# A nanobody against an IrrE N-terminal-like domain

The surface we are covering is built from several helices and the loops beside them, and it mixes hydrophobic side chains with acidic and basic ones. It belongs to an IrrE N-terminal-like domain-containing protein from Eubacterium sp. An3.

Here is the target: MDKRIVKYIKKRSAQWGIPFPEDTEQRLVDIERSFSQKNIHIKFVFDSYNGNILNACAGFFQSSPIRVYQEWAAYLILRGDNADVKNAFLCTIGHELTHQEGKDISPFRHFLNIRFIAWVNEIHADFGAEDKMLEQSRSRLITAMQFKRSQKKKDRDSCTHPSWKRRIHYAESFEIFDEKLIRQIAKDTRCKDKKIIQKVVNYYTK

And here is our starting binder, a nanobody numbered sequentially along its chain: QVQLQESGGGLVQAGGSLRLSCAASGSISRYPRMGWYRQAPGKQREFVAISGAFDTDYAGSVKGRFTISRDNAKNTVYLQMNSLEPEDTAVYYCNVRLNRRRYWGQGTQVTVSA

Backbone model:
Amino acid sequence: MDKRIVKYIKKRSAQWGIPFPEDTEQRLVDIERSFSQKNIHIKFVFDSYNGNILNACAGFFQSSPIRVYQEWAAYLILRGDNADVKNAFLCTIGHELTHQEGKDISPFRHFLNIRFIAWVNEIHADFGAEDKMLEQSRSRLITAMQFKRSQKKKDRDSCTHPSWKRRIHYAESFEIFDEKLIRQIAKDTRCKDKKIIQKVVNYYTK
Amino acid sequence: QVQLQESGGGLVQAGGSLRLSCAASGSISRYPRMGWYRQAPGKQREFVAISGAFDTDYAGSVKGRFTISRDNAKNTVYLQMNSLEPEDTAVYYCNVRLNRRRYWGQGTQVTVSA
Repeated sequence: MDKRIVKYIKKRSAQWGIPFPEDTEQRLVDIERSFSQKNIHIKFVFDSYNGNILNACAGFFQSSPIRVYQEWAAYLILRGDNADVKNAFLCTIGHELTHQEGKDISPFRHFLNIRFIAWVNEIHADFGAEDKMLEQSRSRLITAMQFKRSQKKKDRDSCTHPSWKRRIHYAESFEIFDEKLIRQIAKDTRCKDKKIIQKVVNYYTK
Repeated sequence: QVQLQESGGGLVQAGGSLRLSCAASGSISRYPRMGWYRQAPGKQREFVAISGAFDTDYAGSVKGRFTISRDNAKNTVYLQMNSLEPEDTAVYYCNVRLNRRRYWGQGTQVTVSA
């Protein structure tokens, strides 16, 4: 277990006024193991750039573990009994599993339309997280998004991700991930390349 | 789109066991929500069991007797049915829910004789 994660959790323990568990490293290992028993591979990793917010990242290969960063580790250790934390984490893992299983279109191969393709991949993964839940799955997805949005100081669109406000709007406004949603994302990202839009539509709606 | 094929149905005496199988087009790891439903003659199709990515659930009438499982190596979802009763007689359907759409197999007949 990376010692920087344990140090980060100890800092959050002090900030939140929640006692630091002496067996923190073992609890993190036990979480990794519990998912491995379900054939879901996660790994707690430290990332000074992306890991100070609730974030996780799918690996490049389907066999690679989903990287779960230190802010999530802190929430799971210190606030893991909270139902909203549990729900948001499961939705986050479901989102990352969809990236791995859905074989995202690489934005690298379509450099002129990076924002459009990246946003489609993210929204597809959001809707895929819904498919991993047994019941009340749209409500759980939206609640998870609202929880993660509430943890950010600033919620903005980026080249690689829509804002949480926008992701929530897609989940509220579109019943399924389909051509209509993909074309709305093209409009929102100002992509006017009709060939790429149709290729993305064909890829995801087959 | 999604193609499902059930197998393993048949005739069995009360108290017996059967194992139903469901094969899906592509890898079953693509279908994190797969389940089983059943329909007896003259009745509505009813929920039996479902396997999600993180958990499973069962109808109360089959809990403890039926077990849903997955075998990624064989690309198959199973329903192990133990302690079968005549009331379990039905056509059993494999189901995938993906993108809020439901996909169904053709069904396999299970008949439990008294």

Every structure and every change in binding that follows comes from a computational model, and none has been observed experimentally.

At the outset, all three binder loops, CDR1 to CDR3, converge on the target stretch from Glu130 to Leu134. Each step makes one or more replacements in the current lead, the best design so far.

## Acidic and hydrophobic patches

We begin with Ala53 to Met in CDR2 and Arg100 to Leu in CDR3. The alanine rests against target Lys132, while the arginine forms salt bridges with target Glu130 and Glu175, near Arg138. Predicted engagement of the target wanes, so we keep the starting design. Met53 still meets Lys132, and Leu100 touches target Ile176 and makes a backbone hydrogen bond to Asp131. Leucine cannot pair with the glutamates, which plausibly explains the loss, although the methionine may contribute.

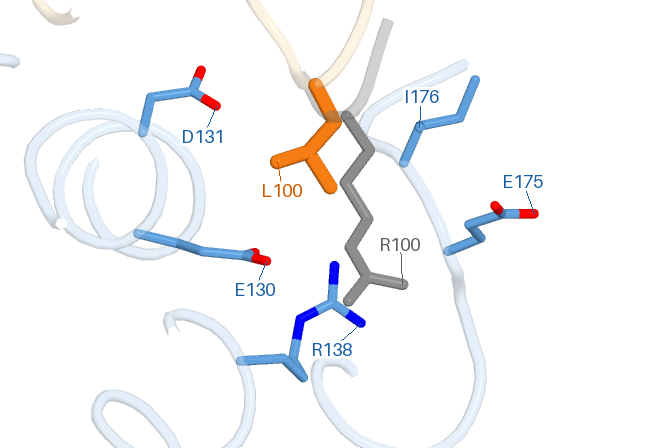
Arg100 to Leu near target Glu130, Glu175 and Ile176, with the old side chain gray, the new one orange and target residues blue. Each close-up shows one of several predicted models, with close polar atoms joined by dashes; the text goes by what most predictions agree on, which may be fewer bonds.

Next come Pro32 to Val in CDR1 and Phe54 to His in CDR2. The proline lies against target Asp131 and Lys132, and the phenylalanine sits in a pocket lined by target Phe35, Ile40, Leu90, Ile93 and Met133. The predicted affinity comes out far behind the current lead's, and we drop both. The model cannot place this variant reliably, so we have no new contacts to read. A polar histidine may suit that oily pocket poorly, or CDR1 may need the proline's rigidity.

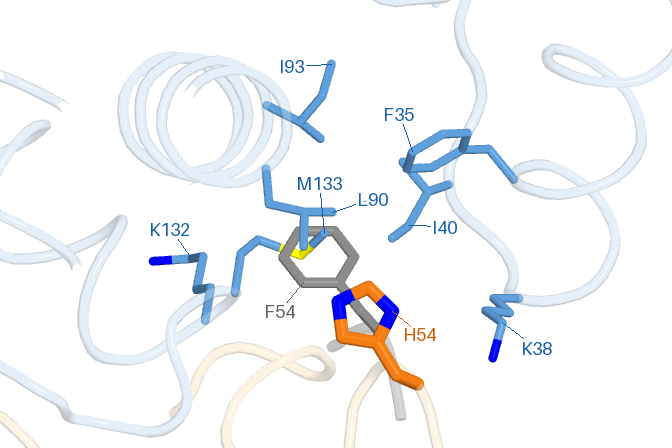
Phe54 to His, with target Phe35, Ile40, Leu90 and Ile93.

Now take Arg101 to Trp, where the CDR3 arginine only grazes target Ile176. Engagement is predicted to remain about steady, and the arginine stays. The tryptophan also just brushes Ile176, so despite some rearranged CDR1 contacts, its large ring seems to find little to bury.

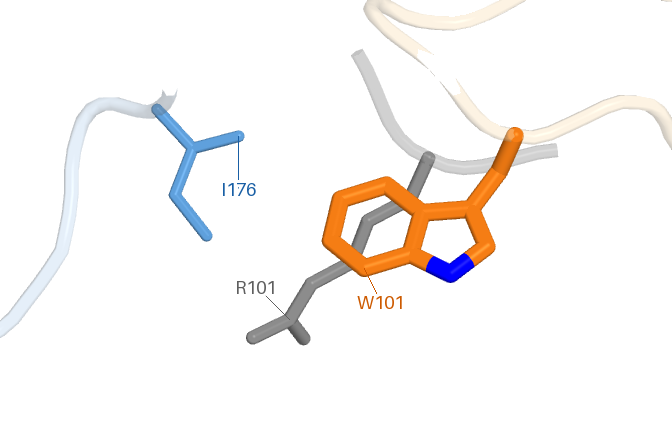
Arg101 to Trp beside target Ile176.

## Around target Leu134 and Glu101

This step pairs Gly52 to Val with Asp55 to Gly, both in CDR2. The glycine hardly reaches target Lys132 and Leu134, and the aspartate leans on Leu134. When these enter the current lead, predicted binding improves, and we carry both forward. Val52 now lies along target Lys132, Met133 and Leu134, while Gly55 makes little contact. In CDR1, binder Arg30 gains hydrogen bonds to target Gln62 and Glu101. The valine probably fills empty space, and removing a charge from beside a leucine may help too, but we cannot divide the credit.

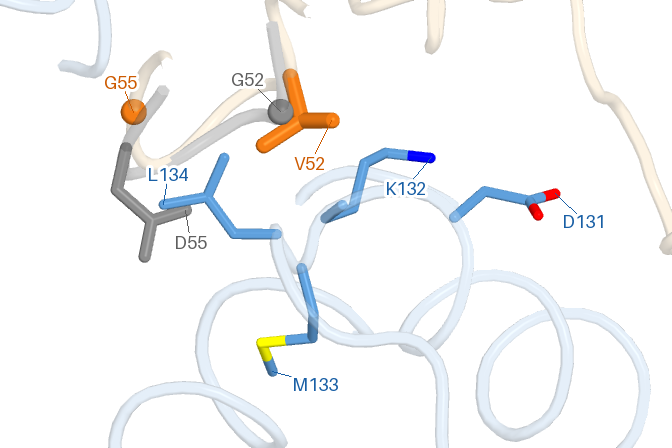
Gly52 to Val and Asp55 to Gly, with target Asp131 through Leu134.

What about Arg30 to Ser? The arginine lies against target Gln62 and Glu101, with the hydrogen bonds we just saw. The replacement produces essentially no net change in predicted binding, and we retain arginine. Serine makes its own hydrogen bond to Gln62, and binder Ser29 settles against Glu101, which suggests that this edge can manage without a long, charged side chain.

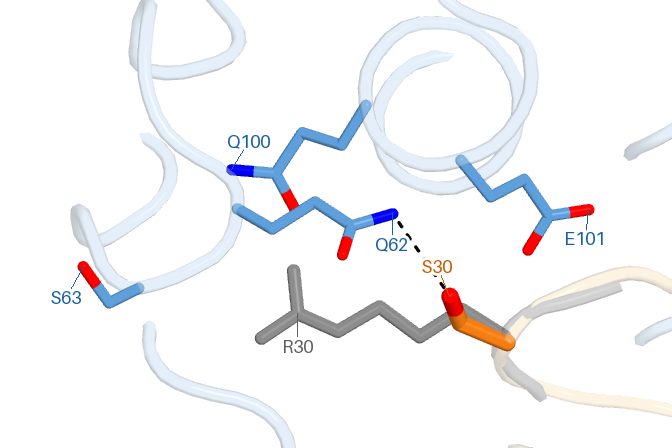
Arg30 to Ser near target Gln62 and Glu101.

We turn to Gly55 to Met together with Arg97 to Gln in CDR3. The glycine skims target Leu134, and the arginine hydrogen-bonds to target Gln136. Modelled engagement wanes, so neither is kept. Met55 does reach Leu134, but the shorter Gln97 scarcely meets Gln136, and binder Phe54 loses a backbone hydrogen bond to target Lys132. The cost could come from the shorter reach at 97, or from taking away glycine's flexibility in CDR2.

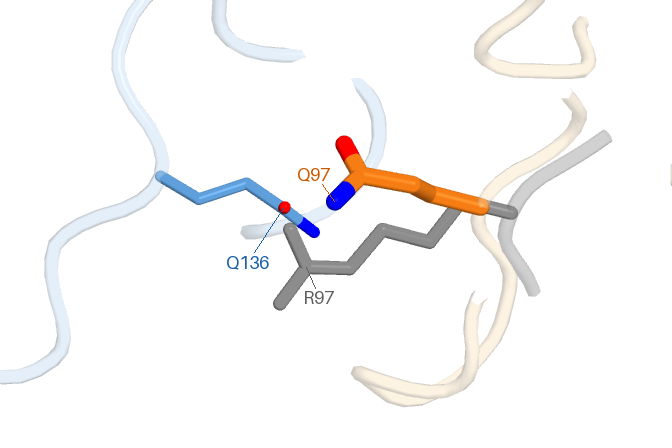
Arg97 to Gln beside target Gln136.

## Around target Asp131

Consider Asn99 to Phe in CDR3. The asparagine touches the target loop at Ile176 and Phe177, hydrogen-bonding to the latter's backbone, while its own backbone bonds to target Asp131. The predicted affinity comes out ahead, and this variant becomes the current lead. The bond to Asp131 survives, but the ring lies against a different site, the helical residues His124, Phe127 and Gly128. Glycine has no side chain and leaves room on a helix, so burying a flat ring there is the likely source of the gain.

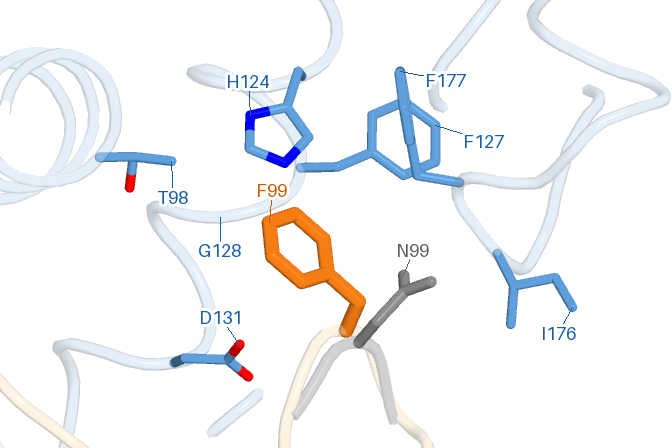
Asn99 to Phe, with target His124, Phe127, Gly128, Ile176 and Phe177.

Back in CDR1, we try Arg33 to Asp. The arginine lies against target Asp131 and hydrogen-bonds to the backbone of Met133 and Leu134. In the model, engagement fades, and we keep the arginine. Aspartate gives up those contacts and bonds to target Gln136 instead. It cannot donate hydrogen bonds to backbone carbonyls as arginine can, and its negative charge is probably unwelcome near target Glu130 and Asp131.

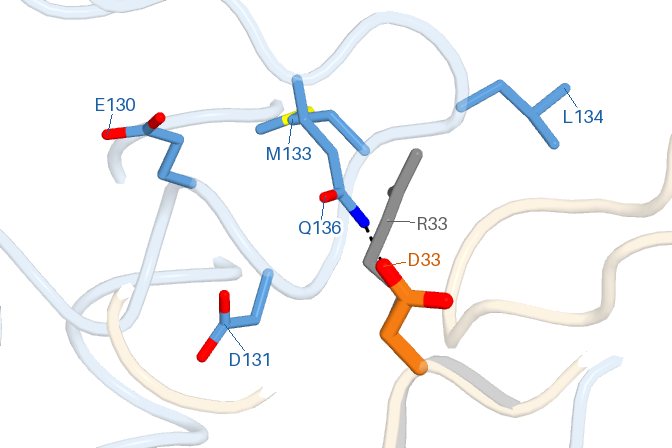
Arg33 to Asp, with target Asp131, Met133, Leu134 and Gln136.

Now we combine Phe54 to Leu with Leu98 to Phe. Phe54 fills the hydrophobic pocket, by now reaching target Gly94 and Leu97 as well, whereas Leu98 in CDR3 only brushes target Asp131. With both introduced, predicted binding improves, and both go forward. Leu54 keeps target Phe35, Ile40 and Leu90 and the backbone bond to Lys132, but touches less of the pocket. Phe98 remains marginal, and binder Arg33 picks up a bond to the backbone of target Glu130. These contacts do not clearly explain the gain or tell us which replacement supplies it.

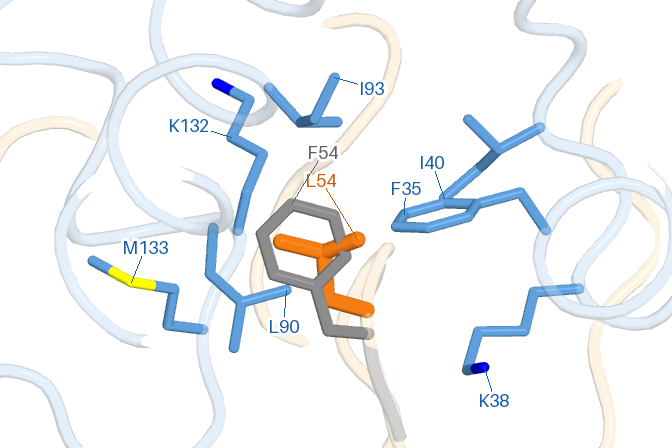
Phe54 to Leu, with target Phe35, Ile40, Leu90, Ile93 and Lys132.

## Along the CDR1 and CDR3 contacts

Our next replacement is Ser29 to Pro, where the CDR1 serine makes only glancing contact with target Glu101. It produces a gain in predicted binding and joins the current lead. Proline sits more fully against Glu101, and its ring may also hold the loop in a shape that suits the target.

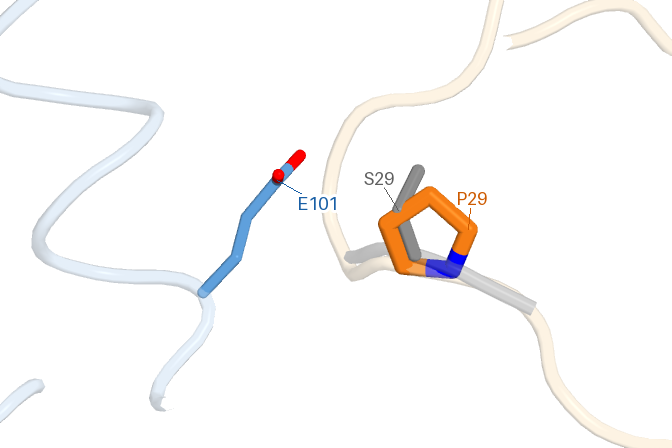
Ser29 to Pro beside target Glu101.

Then comes Arg101 to Gln, at a binder position that now has no lasting contact with the target. Predicted engagement persists about unchanged, and we leave the arginine in place. Glutamine finds no partner either. As with tryptophan, this position appears to lie outside the working interface.

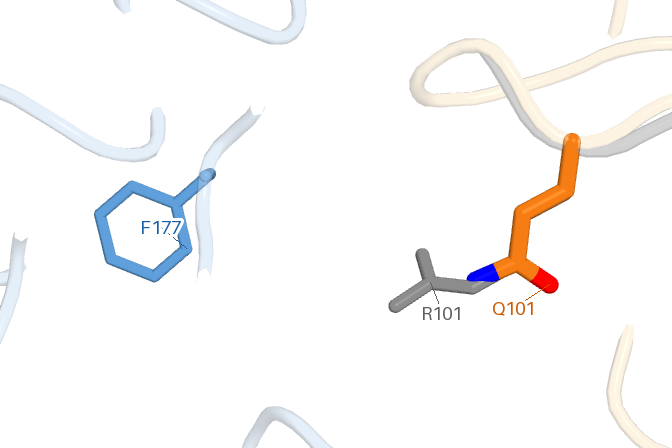
Arg101 to Gln, shown with target Phe177.

Phe99 to Tyr adds a hydroxyl to the ring that lies on target His124, Phe127 and Gly128. The computed affinity comes out behind the current lead's, so phenylalanine stays. Tyrosine hydrogen-bonds to target Glu101 and touches Thr98 and His124, but leaves Phe127 and Gly128. Accommodating the hydroxyl seems to draw the ring off its seat, and the new hydrogen bond apparently does not repay that.

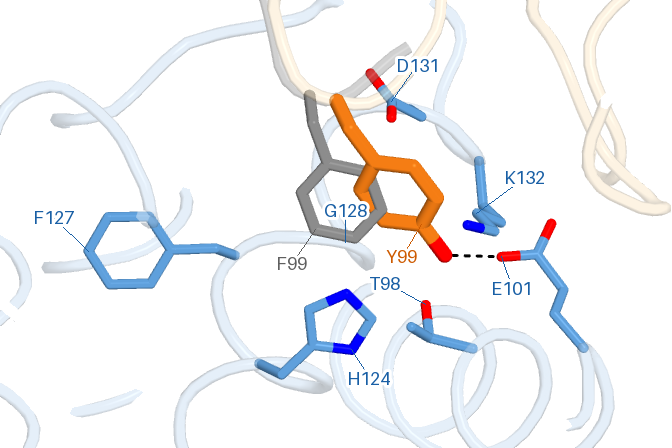
Phe99 to Tyr, with target Thr98, Glu101, His124, Phe127 and Gly128.

With Ser27 to Lys, we change a CDR1 residue that has no consistent target contact. Modelled engagement holds roughly steady, and the serine is retained. Lysine just reaches target Lys206, probably too lightly to matter. Binder Arg97 also loses its hydrogen bond to target Gln136, so that bond alone may be worth little.

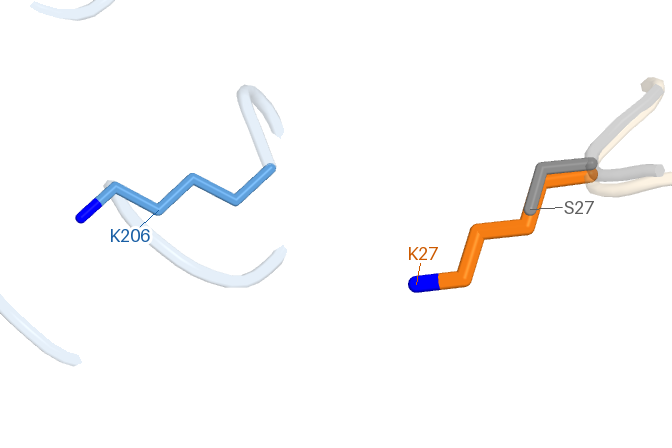
Ser27 to Lys near target Lys206.

Here we make Pro29 to Leu and Phe99 to Trp together. The proline rests on target Glu101, and the phenylalanine on target His124, Phe127 and Gly128. Predicted binding is weakened, and we set the pair aside. Both new residues keep those partners, but target Glu130 loses its salt bridge with binder Arg100 and its backbone bond with binder Arg33. The larger ring may displace its neighbors, or leucine may loosen CDR1; this step cannot separate the two.

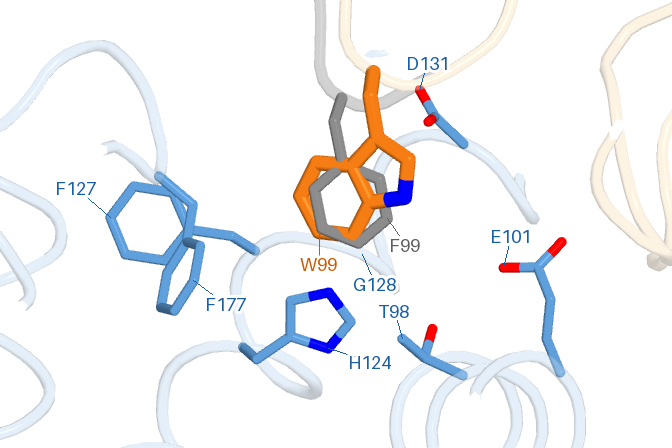
Phe99 to Trp, with target His124, Phe127, Gly128 and Asp131.

We also try Phe98 to Val, where the ring has only a slight contact with target Asp131. This produces a loss in predicted binding, so phenylalanine remains. Valine touches Asp131 just as lightly. Binder Arg97 gains a salt bridge to that aspartate, but binder Arg33 loses its contacts with target Glu130 and Gln136. The Arg33 bond to Glu130 appeared in the step that introduced Phe98, so the ring may work indirectly, by positioning nearby binder residues.

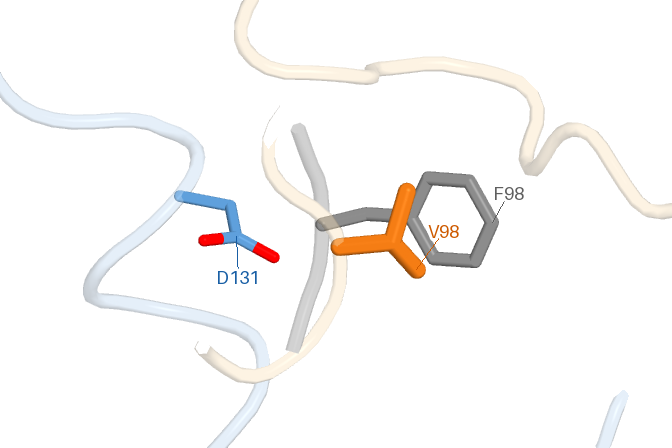
Phe98 to Val beside target Asp131.

## What this surface asks of a binder

The best design overall carries Ser29 to Pro, Gly52 to Val, Phe54 to Leu, Asp55 to Gly, Leu98 to Phe and Asn99 to Phe. It is predicted to bind far better than the starting design, and its interface is modelled with confidence.

Its sequence is: QVQLQESGGGLVQAGGSLRLSCAASGSIPRYPRMGWYRQAPGKQREFVAISVALGTDYAGSVKGRFTISRDNAKNTVYLQMNSLEPEDTAVYYCNVRFFRRRYWGQGTQVTVSA

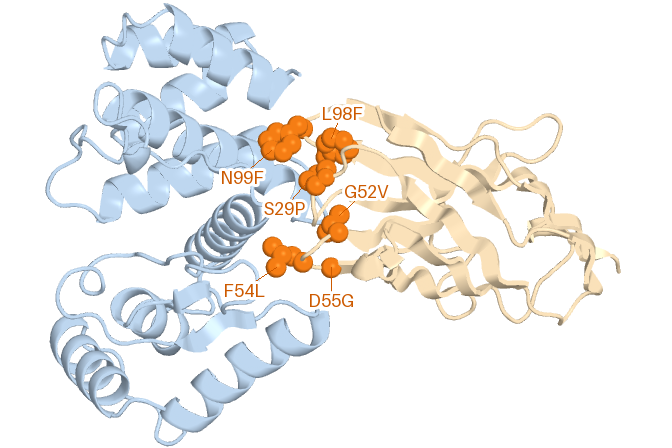
The final complex, with the target pale blue, the binder pale orange and side chains that differ from the start as orange spheres.

The predictions favor hydrophobic residues at three binder positions: phenylalanine at 99 against target His124, Phe127 and Gly128, leucine at 54 in the pocket of target Phe35, Ile40 and Leu90, and valine at 52 along target Lys132 to Leu134. They also favor arginines at 33 and 100, which address the target's backbone and acidic side chains around Glu130. Binder Pro29, Phe98 and perhaps Gly55 seem to help through loop shape. The evidence for 52, 54, 55 and 100 comes only from paired replacements. Binder positions 27, 30 and 101 tolerate the changes tried.

The predictions argue against aspartate at 33, valine at 98 and tyrosine at 99. More tentatively, since each came with a second replacement, they discourage histidine at 54, tryptophan at 99 and giving up the positive charge at 100.